A tryptophan, with its broad aromatic ring, sits on a strand of the cupin 2 conserved barrel domain protein from Aminomonas paucivorans. Around it lies our site: charged and polar strand residues beside loops rich in glycine and proline. The binder is a nanobody, numbered sequentially rather than by an antibody scheme. All structures and binding changes here are computed predictions, not measurements.

Target sequence: MEDREPVVKRLKDLRCFTAPDGSHLAEVLHPHREELPGDGAFSLSWASVPPGGATLPHLLEGRTETYWYLEGSGAMTVGESRISVEAGTAVLVPPGTVQWVENPGPGTLAFLCLVSPPWTEESDRRA

Starting nanobody: QVQLVETGGGLVQAGGSLRLSCAASGSTSGLRTMGWFRQAPGKEREFVATILLDLGETYYADSVKGRFTISRDNGKNMVYLQMHSLKPEDTAIYYCAARPPGGYTGLEGFQYWGQGTQVTVSS

Folding the sequences together gives this model.
């Protein structure tokens, strides 16, 4: 009830960390990590892959992950499919499907990841 | 293991052209991405161009756009860098690089590298 105000997040204020593959990650909204209004149906993160980099292949058990590409272009592997991606591209990855993102070019490749139900460490499996 | 061998380097006058070739051998099935990087003496290694072998998409450093063309030979495991309008600042050792087949990790993304081929552009 006292949580009627909008929740506002700015990337510059978020804690970013570097994953083992060299990608940069920030958790934007996670209903299990903070009090958020709404039904707690998803988590949202931001990621970037530096020039020449790639994310580690992984899958999410029991979660759908939707990517929205913000900047740059590259390739994404989803199961046995390989897809060109660029800013303005959305990719829905079904639960249990191996996925990874590659930045073959000289710029930054950045995207949002929406995960439903919310991401958990237990759901994230290296492939 | 994948082995990469570059050829085609040499001395050329400014404004000239060269074509570099990279042959991949060994366990090459499943290679998806190959490209070229260069390093001048005393400088850091610089991205030049990459190509997605399966999708055909190409990516270029701003400094070479419009002058260099990366291409592939279907079925021969060859990647080429056609260089036109060469400038003295293009002088460097040029390295072929490939991303490993099958899942991989890597802070810079490319695990396999050739020994390099020298390109020298005289004024």
């Amino acid at each position: 009830m006292e949580d009627r105000e909008p929740v506002v997040k700015r990337l510059k204020d978020l804690r970013c960390f570097t994953a083992p593959d060299g990608s940069h990650l920030a958790e934007v909204l996670h209903p299990h990590r903070e009090e958020l209004p709404g039904d707690g149906a998803f988590s949202l993160s931001w990621a970037s892959v530096p020039p020449g980099g790639a994310t580690l292949p992984h899958l999410l058990e029991g979660r759908t992950e939707t990517y929205w590409y913000l900047e740059g272009s590259g390739a994404m592997t989803v199961g046995e499919s390989r897809i060109s991606v660029e800013a303005g591209t959305a990719v829905l990855v079904p639960p249990g499907t191996v996925q990874w993102v590659e930045n073959p070019g000289p710029g930054t490749l950045a995207f949002l990841c929406l995960v439903s139900p919310p991401w958990t460490e237990e759901s994230d499996r290296r492939a | 293991q994948v082995q990469l061998v570059e050829t085609g380097g040499g001395l050329v006058q400014a404004g000239g052209s060269l074509r570099l070739s990279c042959a991949a051998s060994g366990s090459t099935s499943g290679l998806r991405t190959m490209g070229w990087f260069r390093q001048a003496p005393g400088k850091e290694r610089e991205f030049v161009a990459t190509i997605l072998l399966d999708l055909g998409e190409t990516y270029y450093a701003d400094s070479v756009k419009g002058r260099f063309t990366i291409s592939r030979d279907n079925g021969k495991n060859m990647v080429y860098l056609q260089m036109h309008s060469l400038k003295p600042e293009d002088t460097a050792i040029y390295y072929c690089a490939a991303r490993p087949p099958g899942g991989y990790t890597g802070l810079e993304g490319f695990q396999y590298w050739g020994q390099g081929t020298q390109v020298t552009v005289s004024s």

Each trial edits the template, meaning the best binder so far, and is judged against it. Edited positions always belong to the binder.

Trial 1 changes R to Y at position 99 and G to Y at position 103, both in CDR3. The variant's affinity is estimated to be close to the template's. Binder R99 gives up a salt bridge with target E102 and a hydrogen bond to the backbone of target G52, and neither tyrosine finds a steady partner. Binder R32 picks up a salt bridge to that glutamate, perhaps compensating. The template stays.

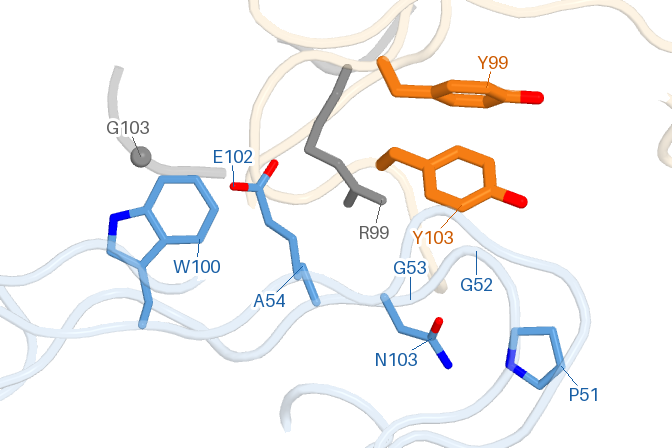
R to Y at position 99 and G to Y at position 103 near target G52, W100 and E102, with old side chains gray, new ones orange and target residues blue. These views use one predicted model apiece and draw its polar contacts as dashes; the text follows the consensus of the predictions, so the two can differ.

Trial 2 changes Y to M at position 59 in CDR2 and G to H at position 106 in CDR3. The pair is expected to weaken binding greatly, and the variant cannot be placed reliably. In the template, Y59 lies against target S73, P104 and G105, while binder G106 grazes target D21. Losing a flat ring or crowding the glycine's space could each be responsible.

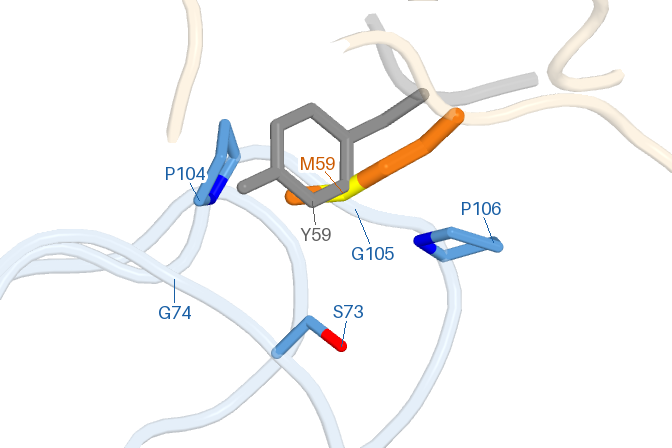
Y to M at position 59, with target S73, G74 and P104 to P106.

Trial 3 changes T to K at position 50 in CDR2 and E to D at position 108 in CDR3. All told, the model has this variant binding far more weakly, with no trustworthy pose. Binder T50 hydrogen-bonds to the backbone of target P104, whereas binder E108 has no lasting contact. That makes the long, charged lysine the likelier culprit, though the edits are not separated.

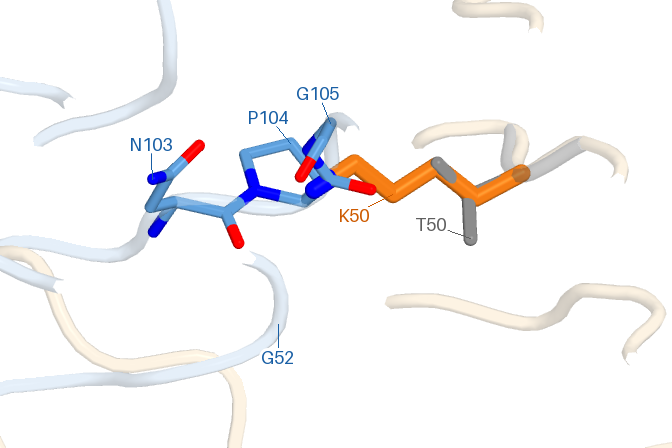
T to K at position 50, laid onto the template's pose, with target G52 and N103 to G105.

Trial 4 changes Y to R at position 104 and G to D at position 109, both in CDR3. Predicted binding is down against the template. The binder's Y104 rests on target A54 and W100, and arginine holds neither. The new aspartate reaches target G53 and bonds to the A54 backbone, but this apparently cannot make up for the ring. Neither edit is kept.

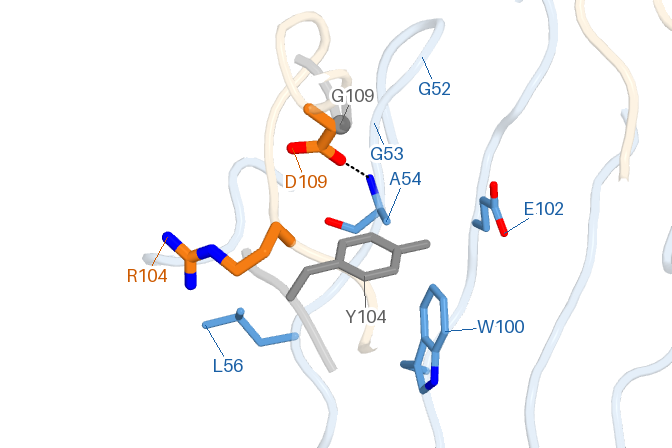
Y to R at position 104 and G to D at position 109, with target G53, A54 and W100.

Trial 5 changes R to I at position 32 in CDR1 and Y to W at position 59. Given these edits, the model expects improved binding. Binder R32 lies against target R82, like charge beside like, whereas isoleucine offers a nonpolar surface to target W100. The larger ring at 59 keeps the tyrosine's contacts, extends over target G74 and P106, and hydrogen-bonds to target S73. Either edit could help, and both enter the template.

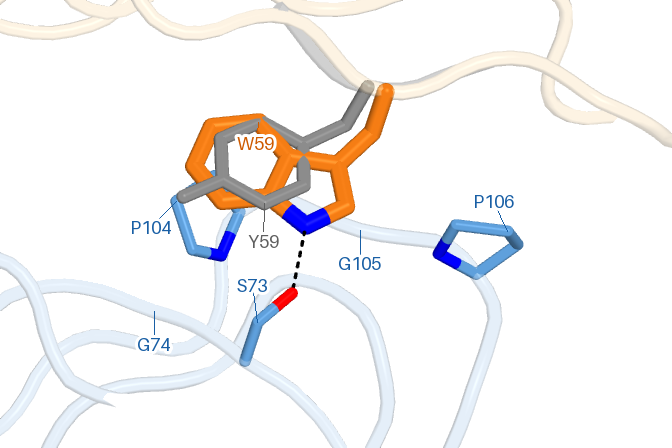
Y to W at position 59, with target S73, G74 and P104 to P106.

Trial 6 changes G to Y at position 103, this time alone. Affinity is estimated to be higher than the template's. The tyrosine has no steady target contact, so its own contacts do not explain the gain. The pose shifts, however: binder L107 meets target P51, binder G106 makes a backbone hydrogen bond with target G52, and binder E57 settles against target S84, while some other contacts lapse. Replacing a flexible glycine may favor a different loop shape. The edit is carried forward.

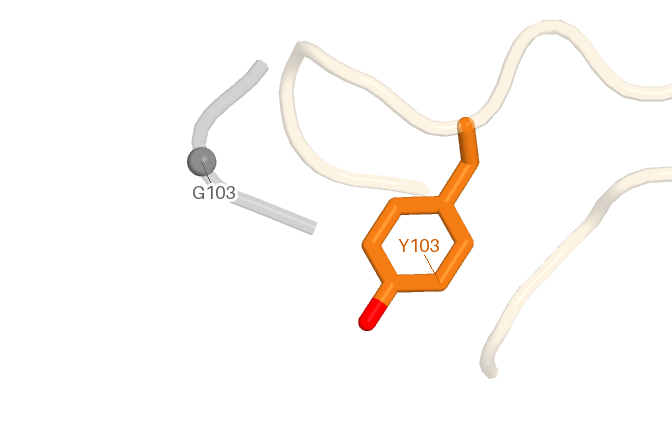
G to Y at position 103, with the old binder laid onto the new pose and no target residue near enough to draw.

Trial 7 changes L to M at position 55 in CDR2 and Y to A at position 104. These edits are expected to weaken binding. Methionine keeps the leucine's contact with target R82 and adds S84. Alanine, though, only brushes target L56, where the tyrosine covers target G53, A54 and W100 and hydrogen-bonds to E102. The pose moves again, undoing the contacts gained in trial 6. As in trial 4, the missing ring is a plausible cause, and the template stays.

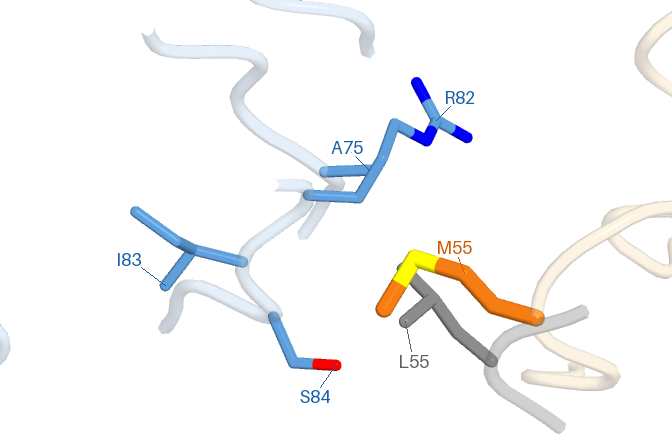
L to M at position 55, with target R82, I83 and S84.

Trial 8 changes T to W at position 50 and L to D at position 52, both in CDR2. Overall, the variant is predicted to bind much more weakly, and its placement is uncertain. Binder L52 sits against target P104, which T50 now only skims. Tryptophan may be too bulky here, and aspartate is a poor partner for a nonpolar proline ring.

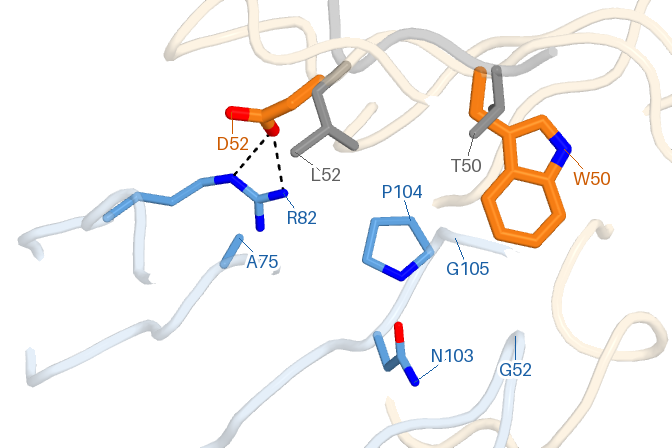
T to W at position 50 and L to D at position 52, with target R82 and N103 to G105.

Trial 9 changes E to D at position 57 in CDR2 and L to F at position 107 in CDR3. Computed binding goes up. The shorter acid keeps the hydrogen bond to target S84. Phenylalanine retains the leucine's contacts with target P51, G105 and P106 and adds G52 and P104, plausibly because prolines and glycines offer a good bed for a flat ring. Hydrogen bonds from binder T33 to target E102 and from binder T50 to the target P104 backbone also return. The pair shares the credit and joins the template.

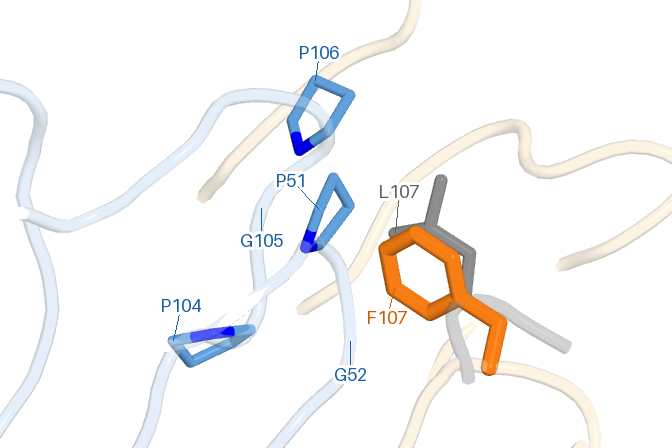
L to F at position 107, with target P51, G52 and P104 to P106.

Trial 10 changes D to T at position 54 in CDR2 and T to S at position 105 in CDR3. With these edits, the model expects essentially unaltered binding. Binder D54's salt bridge with target R82 disappears, while the serine gains a backbone hydrogen bond with target D21. The two may cancel, or neither may matter much. The template is unchanged.

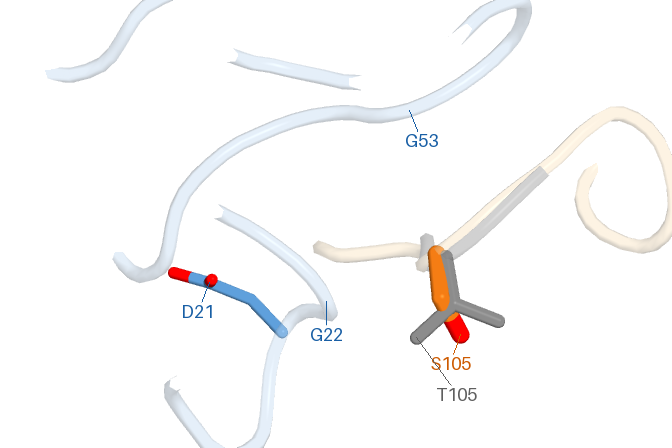
T to S at position 105, with target D21, G22 and G53.

Trial 11 changes W back to Y at position 59. Estimated affinity is close to the template's, so tryptophan stays. Tyrosine loses the hydrogen bond to target S73 and the reach to P106, yet still covers target S73, G74, P104 and G105. Either ring seems to serve, which hints that I32 mattered in trial 5, although the template has since changed.

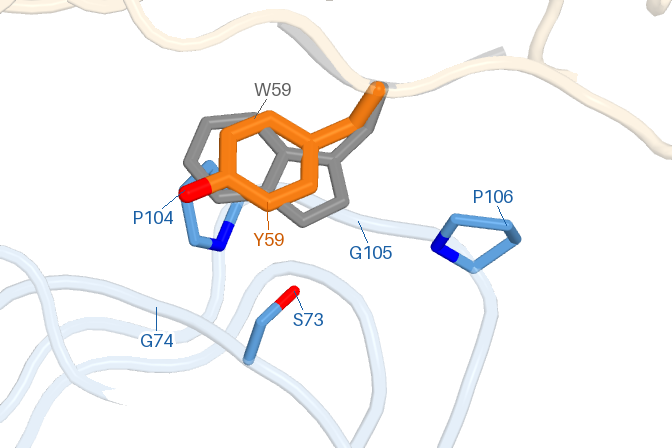
W to Y at position 59, with target S73, G74 and P104 to P106.

Trial 12 changes R to L at position 99 and Y to L at position 103. This is expected to weaken binding. Leucine at 99 cannot replace the arginine's bonds to target E102 and G52. Binder Y103 by now lies against target G22, T55 and L56, and leucine keeps only L56 while adding D21. Binder Y104 also slips off target G53 and A54. Either edit could be responsible, and both are dropped.

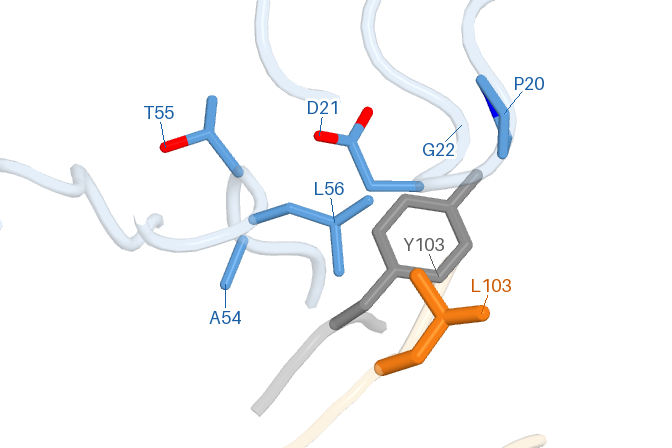
Y to L at position 103, with target D21, G22, T55 and L56.

Trial 13 changes T to R at position 33 in CDR1 and D back to E at position 57. Taken together, the edits give far weaker predicted binding. Arginine turns the threonine's hydrogen bond with target E102 into a salt bridge, but binder I32 loses target R82 and W100, and binder T50 loses its backbone bond. Glutamate still bonds to target S84, as in earlier templates, so the arginine's bulk is the likelier problem. A new salt bridge need not repay what it displaces.

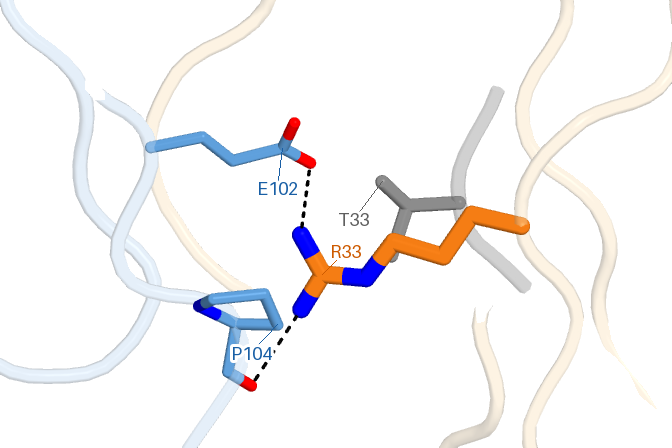
T to R at position 33, with target E102 and P104.

Trial 14 changes T to A at position 50 and L to D at position 55. Modelled binding falls sharply, leaving no dependable pose. Alanine lacks the hydroxyl that can bond to the target P104 backbone. Aspartate might seem a match for target R82, but it removes the leucine's nonpolar contact and adds charge near binder D54 and D57. Either loss could explain the fall.

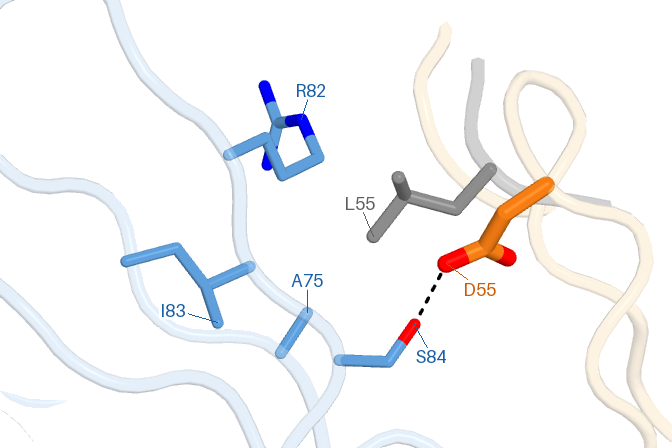
L to D at position 55, with target R82, I83 and S84.

Trial 15 changes I to W at position 32 and W to S at position 59. Here the model expects diminished binding. Tryptophan at 32 holds neither of the isoleucine's partners, target R82 and W100. Serine at 59 only skims target P104 to P106, consistent with that surface needing a ring. The template stays.

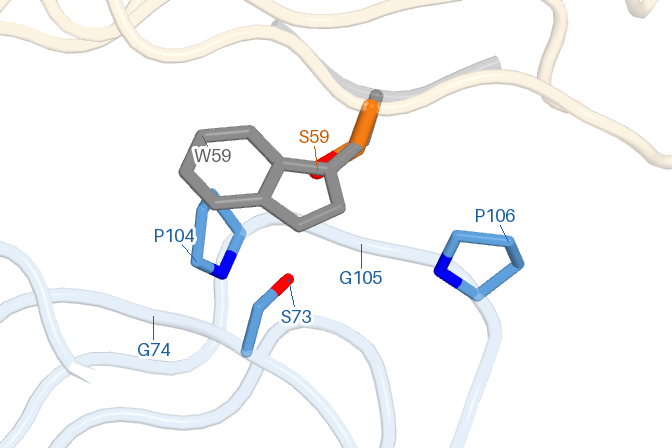
W to S at position 59, with target S73, G74 and P104 to P106.

The best design is the template from trial 9, carrying I32, D57, W59, Y103 and F107. It has a confidently modelled interface and is predicted to bind far better than the starting nanobody.

Final sequence: QVQLVETGGGLVQAGGSLRLSCAASGSTSGLITMGWFRQAPGKEREFVATILLDLGDTWYADSVKGRFTISRDNGKNMVYLQMHSLKPEDTAIYYCAARPPGYYTGFEGFQYWGQGTQVTVSS

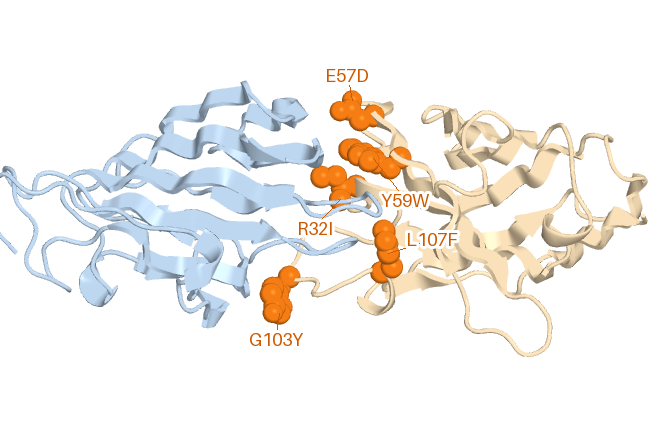
The final complex, with the target pale blue, the binder pale orange and side chains that differ from the start as orange spheres.

The predictions favor aromatic rings against this target's glycine and proline loops: W or Y at binder position 59 and F at 107 around target P104 to P106, Y at 104 over target G53 and A54, and Y at 103 beside target T55 and L56. They favor moderately sized nonpolar residues at binder positions 32, 52 and 55, facing target W100, P104 and R82. The favored polar partners are binder T33 and R99 for target E102, binder T50 for the target P104 backbone, and an acid at binder position 57 for target S84. The salt bridge from binder D54 looks less essential.

The predictions argue against replacing T50, adding bulk at binder positions 32 or 33, putting acids at 52 or 55, and removing the rings at 59 or 104. These warnings come from paired edits, so each is an inference about which change does the harm.